# Substitutions in an antibody Fv against a PqqD family protein

The starting design is an antibody Fv modelled against the strands of a PqqD family protein from Sphingomonadaceae. Its heavy chain (HC) covers a largely hydrophobic patch, while its light chain (LC) meets a loop between strands and a nearby helix. All structures and outcomes here come from computational prediction, with nothing measured in an assay.

Target: MTNKFQRADGVFDAPLYEATVLLSVETSRYHELNDVGARVWALLDVPKSSDELVAILAAEFEVTPEDCRADIDMFLASLRHRKLIREL

Starting design: VH: QVQLQQSGAEVKKPGESLKISCEASGYNFPLYLLGWVRQMPGKGLEWMGIILPLPSATRYSPPFQGQVTITADRSITTAYLEWSSLKASDTAMYYCARVGDHEEGYGFNPWGQGTLVTVSS VL: DIQMTQSPDSLAVSLGERATINCESSQTLFDSEDNGNFLAWYQQKPGQPPKLLISWASNRASGVPDRFSGSGSGTSFTLTISSLQAEDVAVYYCQQWYEQPSTFGQGTRLEIK

Co-folded model of the target and the binder:
């Protein structure tokens, strides 16, 4: 069973310098995203599962799904911990 | 240089409305959280709430929810604290302050100079 | 809500001596992903707004003299002034931003003995 993820309420993105920064009014915190994280966040403009994200990002970075899955899953877990996304 | 300039002291009667201001300069006002802090005479500091000016998202400490309204006008980089009906217990010094980002450690820096609000009959 | 309790409520310290102010939180302020404690210290001199001294429990803000240091982790934190100067007469506050609502300690008044 693969649940979808979506952006949490009260979290806003903005470009800052050369990075994407997430600003959470719910936690009063700022989170700078690396390039991969910024792409994951952009793709979550609509809910997507981990499998969907892996497929898209593996193609974009020209790597196999196996090569990037652990990183993407770890990143999604970090976003959930920080209350920036939620699992549906 | 990051600066927060607050409006001047106010003397009001119970039941009157009031809107005090905090004008920001020297930083990217729309993208930093700004907070309001109350200090009652002779008392400590109380976190009232915050606003992210873009898109004017707010959160309040429970005692202040429904008691005040925090707003922002990005065109003049100014935040506001507003009461629709003042009480004598609203007599206090009110500070605005910018919340630092992660690298800055999220502390309030800088603070405005404060706006003294006196509410008496 | 996280309660912040400072001790002592007031203290008097001779010029050049060490001053120690403690702050305890009702729950941990440490986050393992940020590897840091969400605690700040402020100085408020008479008639002035508060001024940030310390963030992340131990990081001095820009322009803060070396005599100010912060330490501690989890639920127990300390502000130390290693050699008290006359200009250090103030009320000192700790603040947590681990969760909303953010809360301040009740303050500690520091005076010259």
């Amino acid at each position: 069973m693969t649940n979808k993820f979506q952006r949490a309420d009260g979290v806003f993105d903005a470009p800052l310098y050369e990075a994407t920064v997430l600003l959470s009014v719910e936690t009063s915190r700022y989170h700078e995203l690396n390039d991969v994280g910024a792409r994951v966040w952009a793709l979550l403009d609509v809910p997507k599962s981990s499998d969907e994200l892996v497929a898209i990002l593996a193609a974009e970075f020209e790597v196999t799904p196996e090569d990037c899955r652990a990183d993407i899953d770890m990143f999604l877990a970090s976003l959930r911990h920080r209350k920036l996304i939620r699992e549906l | 240089q990051v600066q927060l300039q607050q409006s001047g002291a106010e003397v009001k009667k119970p039941g009157e409305s009031l809107k005090i201001s905090c004008e920001a300069s020297g930083y990217n006002f729309p993208l930093y959280l700004l907070g309001w802090v109350r200090q009652m005479p002779g008392k400590g500091l109380e976190w009232m709430g915050i606003i992210l000016p873009l898109p004017s998202a707010t959160r309040y400490s429970p005692p202040f929810q429904g008691q005040v309204t925090i707003t922002a006008d990005r065109s003049i980089t100014t935040a506001y604290l507003e009461w629709s009906s003042l009480k004598a217990s609203d007599t206090a010094m009110y500070y605005c302050a910018r919340v630092g980002d992660h690298e800055e450690g999220y502390g309030f820096n800088p603070w405005g100079q404060g706006t003294l609000v006196t509410v008496s009959s | 809500d996280i309660q912040m309790t400072q001790s002592p409520d007031s203290l008097a310290v001779s010029l050049g001596e060490r001053a120690t102010i403690n702050c305890e939180s009702s729950q941990t302020l440490f986050d393992s992903e940020d590897n840091g404690n969400f605690l700040a210290w402020y100085q408020q001199k008479p008639g002035q707004p508060p001024k940030l001294l310390i963030s992340w429990a131990s990081n001095r803000a820009s322009g803060v003299p070396d005599r100010f240091s912060g330490s501690g982790s989890g639920t127990s934190f300390t502000l130390t002034i290693s050699s008290l100067q006359a200009e250090d007469v103030a009320v000192y506050y700790c603040q947590q931003w681990y969760e909303q609502p953010s809360t301040f300690g009740q303050g500690t008044r520091l005076e010259i003995k």

Binder residues are marked HC or LC and numbered sequentially along each chain; unmarked residues are the target's. Each step is compared with the parent, the best design so far.

## Step 1: LC E33L

LC E33L scores about level with the parent and is dropped. In CDR-L1, leucine gives up glutamate's hydrogen bond to Ser78 and salt bridge to Arg82 but still rests against Ser78 and His81, suggesting that packing suffices on this helix.

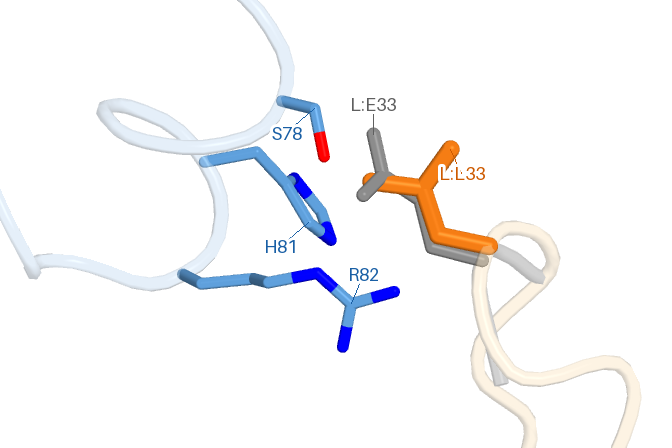
LC E33L beside Ser78, His81 and Arg82, with the old side chain gray, the new one orange and target residues blue. The close-ups each come from a single predicted structure, whose polar contacts are dashed; the description keeps to bonds found in a majority of the models.

## Step 2: HC L52T and HC R59N

With HC L52T and HC R59N, computed binding goes down. In the parent's CDR-H2, HC Leu52 covers Phe12, Leu23 and Val25, and HC Arg59 forms a salt bridge with Glu26. Shorter polar replacements probably serve these roles poorly, but the variant cannot be placed reliably, and neither substitution can be singled out.

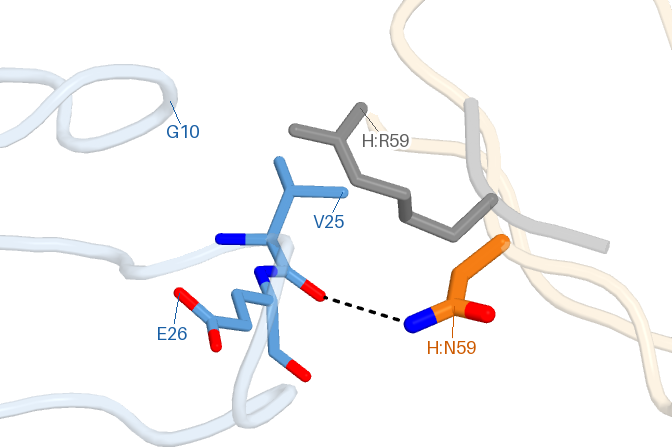
HC R59N near Gly10, Val25 and Glu26.

## Step 3: HC Y32D

HC Y32D scores below the parent. The CDR-H1 tyrosine only grazes Tyr30, and the variant's pose is uncertain. With so little contact to lose, the cost may come from putting a charge beside a hydrophobic patch.

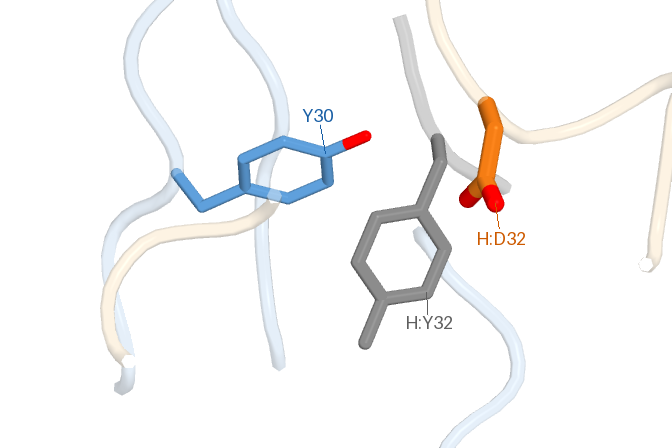
HC Y32D beside Tyr30.

## Step 4: HC L33K

HC L33K is predicted to diminish binding. The leucine lies against Ser28 and Tyr30, with a backbone hydrogen bond to the latter. Lysine yields no dependable pose, plausibly because its charge would be buried without a partner.

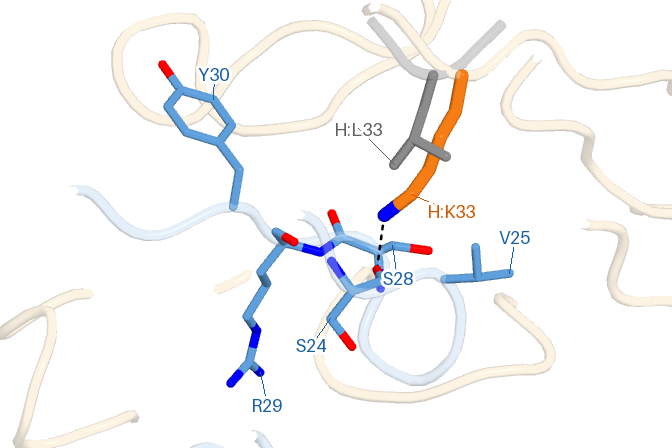
HC L33K facing Val25, Ser28 and Tyr30.

## Step 5: HC Y32T

HC Y32T scores above the parent and is kept. Like tyrosine, threonine only brushes Tyr30, so the contacts do not explain the gain. A small neutral residue may support the loop better than either tyrosine or aspartate.

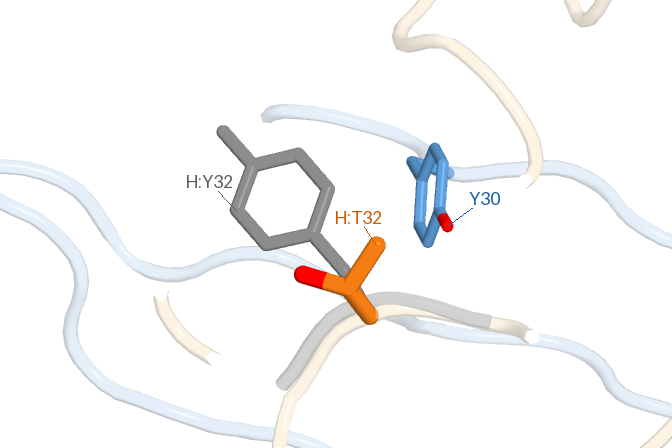
HC Y32T beside Tyr30.

## Step 6: HC T32V and LC Q100L

Combining HC T32V with LC Q100L sends computed binding sharply down. In CDR-L3, LC Gln100 hydrogen-bonds to Ser28 and the backbone of Val25 and Glu26, which a leucine side chain cannot do. Valine also removes the hydroxyl of HC Thr32. Either loss could matter, and no trustworthy pose emerges.

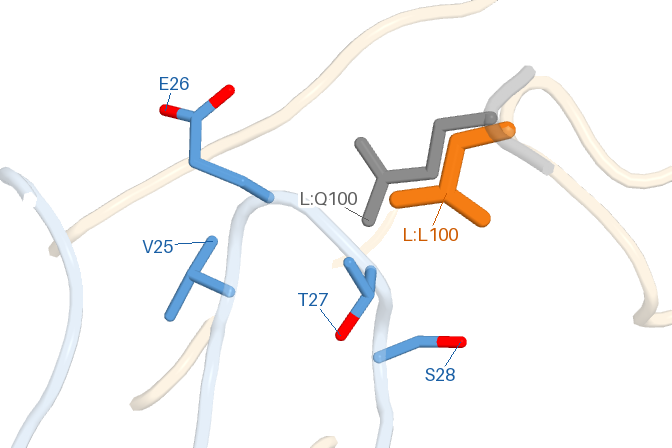
LC Q100L near Val25, Glu26, Thr27 and Ser28.

## Step 7: HC L33F

HC L33F is predicted to boost binding and carries forward. The ring retains leucine's contacts with Val25, Ser28 and Tyr30 and also reaches Leu23 and Ser24. This wider coverage seems to outweigh the packing lost by HC Ile50 and LC Trp97.

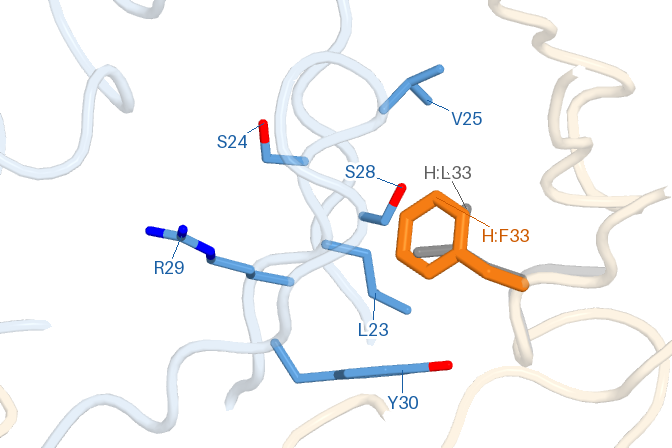
HC L33F facing Leu23, Ser24, Val25 and Tyr30.

## Step 8: HC F33Y and LC S102Y

Together, HC F33Y and LC S102Y score above the parent, and both are kept. HC Tyr33 preserves the ring's packing and adds hydrogen bonds to the backbone of Ser24 and Arg29, while the backbone bond to Tyr30 passes to HC Leu31. In CDR-L3, where serine made no stable contact, LC Tyr102 lies against Ser28 and hydrogen-bonds to it and to the Thr27 backbone. Tyrosine's reach and hydroxyl appear to suit these exposed polar groups.

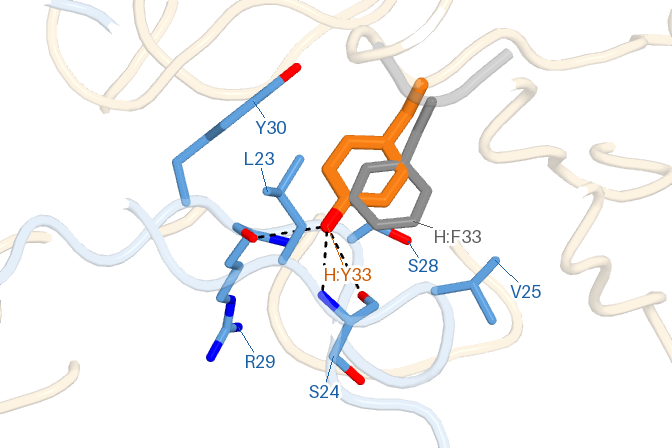
HC F33Y facing Ser24, Ser28, Arg29 and Tyr30.

## Step 9: HC L31G and HC Y106F

HC L31G with HC Y106F scores far below the parent. Glycine keeps the backbone bond to Tyr30 but has no side chain to cover Ala14. In CDR-H3, phenylalanine loses tyrosine's hydrogen bond to the Tyr30 backbone and its packing against Arg29 and Tyr30. Both sites lose contact, so their shares of the drop are unknown.

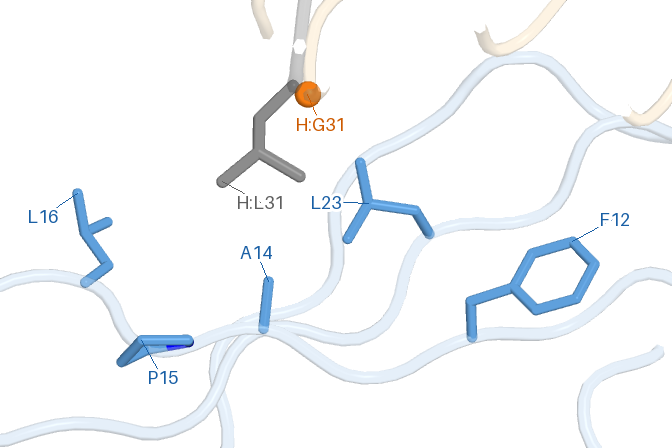
HC L31G near Phe12, Ala14 and Leu23.

## Step 10: LC Y102S

After the reversion LC Y102S, computed binding goes down steeply, so the tyrosine stays. Serine appears too short to reach Thr27 and Ser28, and HC Arg59 also slips off Val25. Because HC Tyr33 is unchanged, this isolates LC Tyr102 as an important part of the step 8 pair.

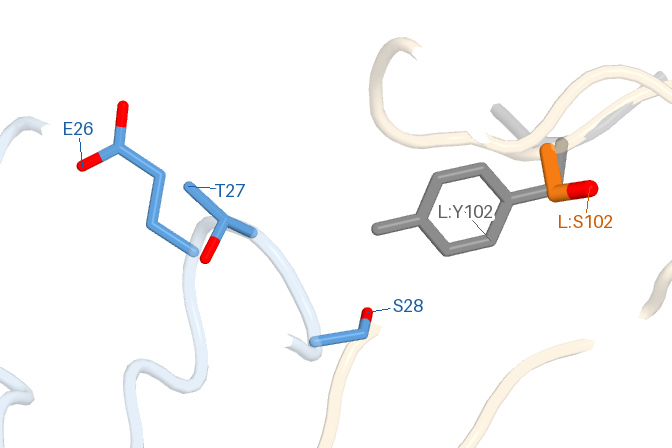
LC Y102S beside Glu26, Thr27 and Ser28.

## Step 11: LC D34W and LC Q100F

LC D34W plus LC Q100F is predicted to diminish binding greatly. Tryptophan trades a salt bridge with Arg82 for packing against Arg29 and His31. Phenylalanine forfeits glutamine's hydrogen bonds and merely skims Glu26, and LC Tyr102 loses its bond to Ser28. Aromatic bulk seems a poor exchange for these polar interactions, though neither substitution is tested alone.

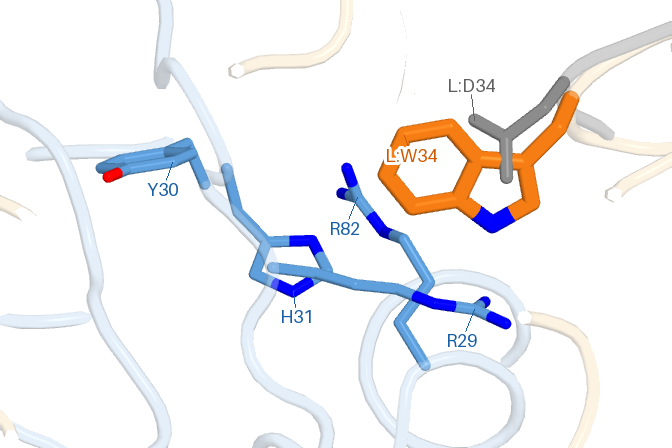
LC D34W near Arg29, His31 and Arg82.

## Step 12: HC L54R and HC R59G

HC L54R and HC R59G leave computed binding essentially unchanged, and the parent stands. The new arginine only brushes Asp13 and Ala14, where leucine had no lasting contact, and glycine removes the Glu26 salt bridge. Either that bridge contributes little or the substitutions offset each other.

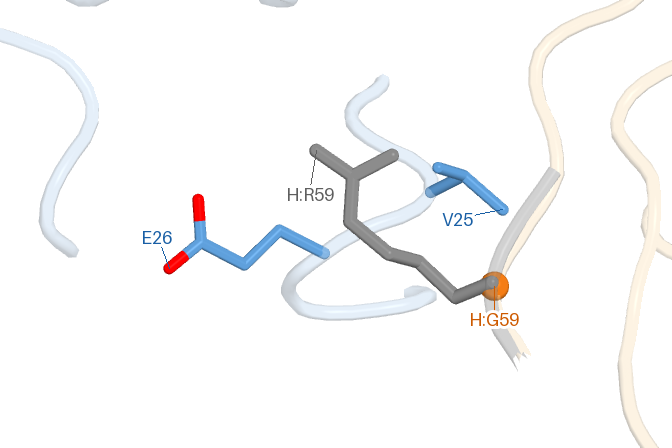
HC R59G beside Val25 and Glu26.

## Step 13: HC P55A and LC W97R

With HC P55A and LC W97R, computed binding goes up, and both join the parent. Alanine settles against Phe12, which proline did not steadily touch, and HC Leu52 regains that ring too. LC Arg97 keeps tryptophan's backbone bond to Arg29, while LC Tyr102 loses its Ser28 contacts and HC Leu31 its bond to Tyr30. Better coverage of Phe12 is a plausible reason, but the gain belongs to the pair.

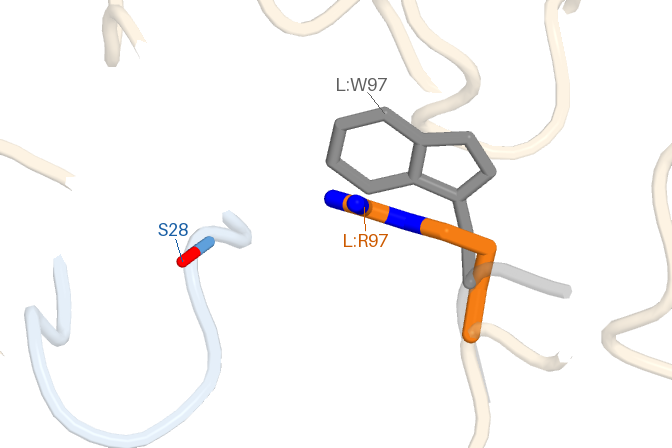
LC W97R near Ser28.

## Step 14: HC Y33L and LC E33L

HC Y33L with LC E33L scores above the parent and replaces it. HC Leu33 gives up tyrosine's hydrogen bonds but restores its own backbone bond to Tyr30. LC Leu33 lies along Ser78, His81 and Arg82 without glutamate's polar bonds. Elsewhere, HC Val99 gains packing against Tyr30, and LC Tyr102 against Ser28. LC E33L made little difference earlier and HC Leu33 trailed phenylalanine, so their value probably depends on the surrounding residues.

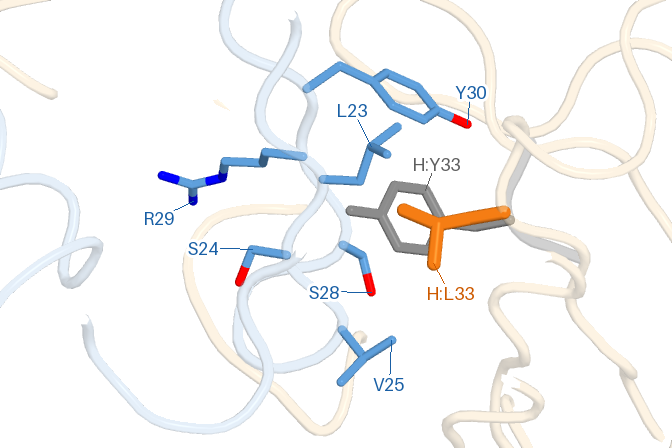
HC Y33L facing Val25, Ser28 and Tyr30.

## Step 15: HC D101M

HC D101M scores on a par with the parent and is not retained. Methionine in CDR-H3 leans on Tyr30, which aspartate hardly reaches, yet the added contact brings no clear predicted benefit.

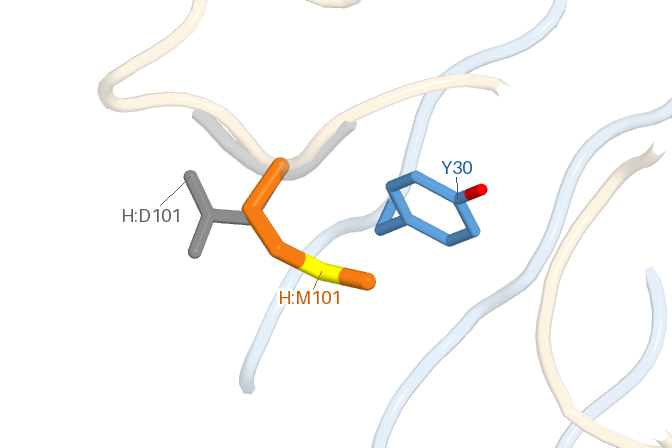
HC D101M beside Tyr30.

## Step 16: LC F38A

LC F38A is predicted to diminish binding. The CDR-L1 phenylalanine lies against Arg29, whereas alanine scarcely meets it, and LC Tyr98 also loses its backbone bond to that residue. The ring may hold the arginine in position for CDR-L3.

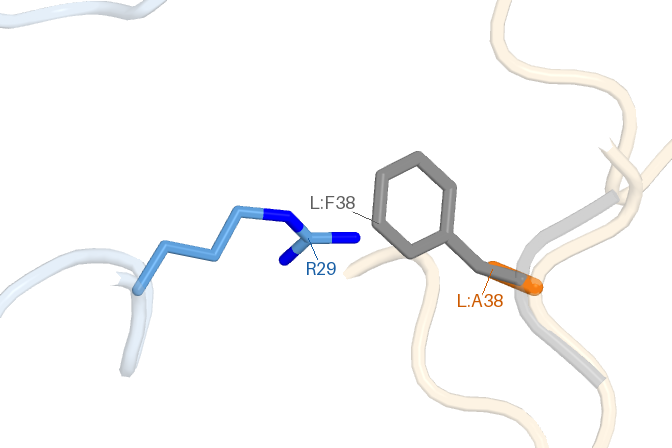
LC F38A beside Arg29.

## Step 17: HC L33W and LC Y98K

HC L33W and LC Y98K together score far below the parent. Tryptophan reaches Ser24 but loses leucine's packing and backbone bond with Tyr30, and CDR-H2 sheds contacts with Phe12, Val25 and Glu26. Lysine preserves tyrosine's backbone bond to Arg29. The indole may be too bulky, although the added charge could also contribute.

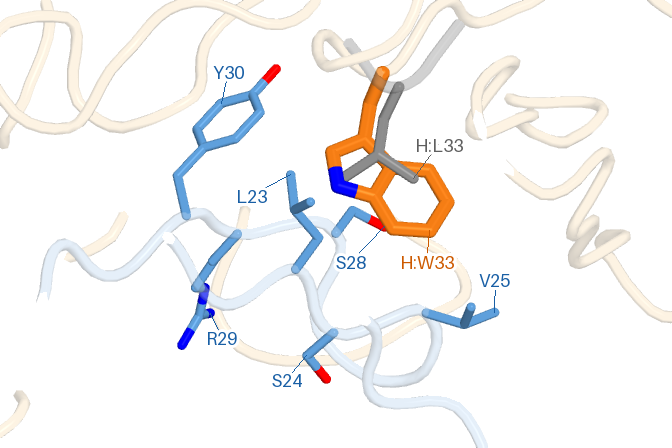
HC L33W facing Ser24, Val25, Ser28 and Tyr30.

## Final design: HC Y32T, HC P55A, LC E33L, LC W97R and LC S102Y

The best design comes from step 14. It scores far above the start, and its interface is predicted with confidence.

Final design: VH: QVQLQQSGAEVKKPGESLKISCEASGYNFPLTLLGWVRQMPGKGLEWMGIILPLASATRYSPPFQGQVTITADRSITTAYLEWSSLKASDTAMYYCARVGDHEEGYGFNPWGQGTLVTVSS VL: DIQMTQSPDSLAVSLGERATINCESSQTLFDSLDNGNFLAWYQQKPGQPPKLLISWASNRASGVPDRFSGSGSGTSFTLTISSLQAEDVAVYYCQQRYEQPYTFGQGTRLEIK

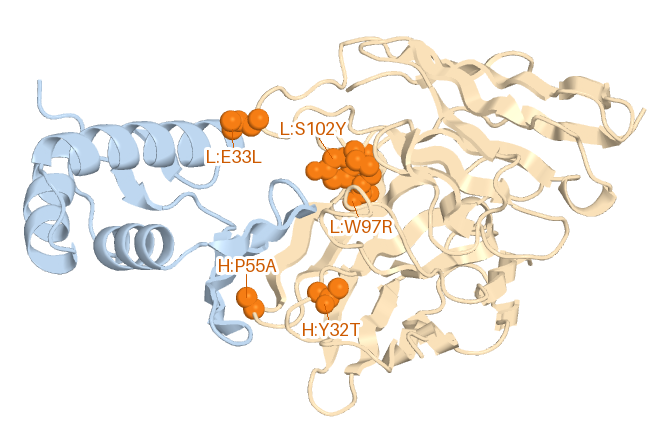
The final complex, with the target pale blue, the binder pale orange and side chains that differ from the start as orange spheres.

## What the target wants from a binder

The predictions favor hydrophobic cover over Phe12, Ala14, Leu23, Val25 and Tyr30, supplied by HC Leu31, HC Leu33, HC Leu52 and HC Ala55. HC position 33 accepts leucine, phenylalanine or tyrosine depending on context, and threonine does best among the residues tried at HC position 32.

From Val25 to Tyr30, they favor side chains that hydrogen-bond to the target's backbone: LC Tyr102 most clearly, and LC Gln100 and HC Tyr106 on the evidence of paired substitutions. Arg29 is best served by the ring of LC Phe38. At the helix, LC Leu33 supplies packing while LC Asp34 pairs with Arg82.

The predictions argue against aspartate at HC position 32, lysine at HC position 33, and small residues in place of LC Phe38 or LC Tyr102. Less directly, they disfavor tryptophan at HC position 33, trimming HC Leu31 or HC Leu52, and hydrophobic replacements for LC Asp34, LC Gln100 or HC Tyr106.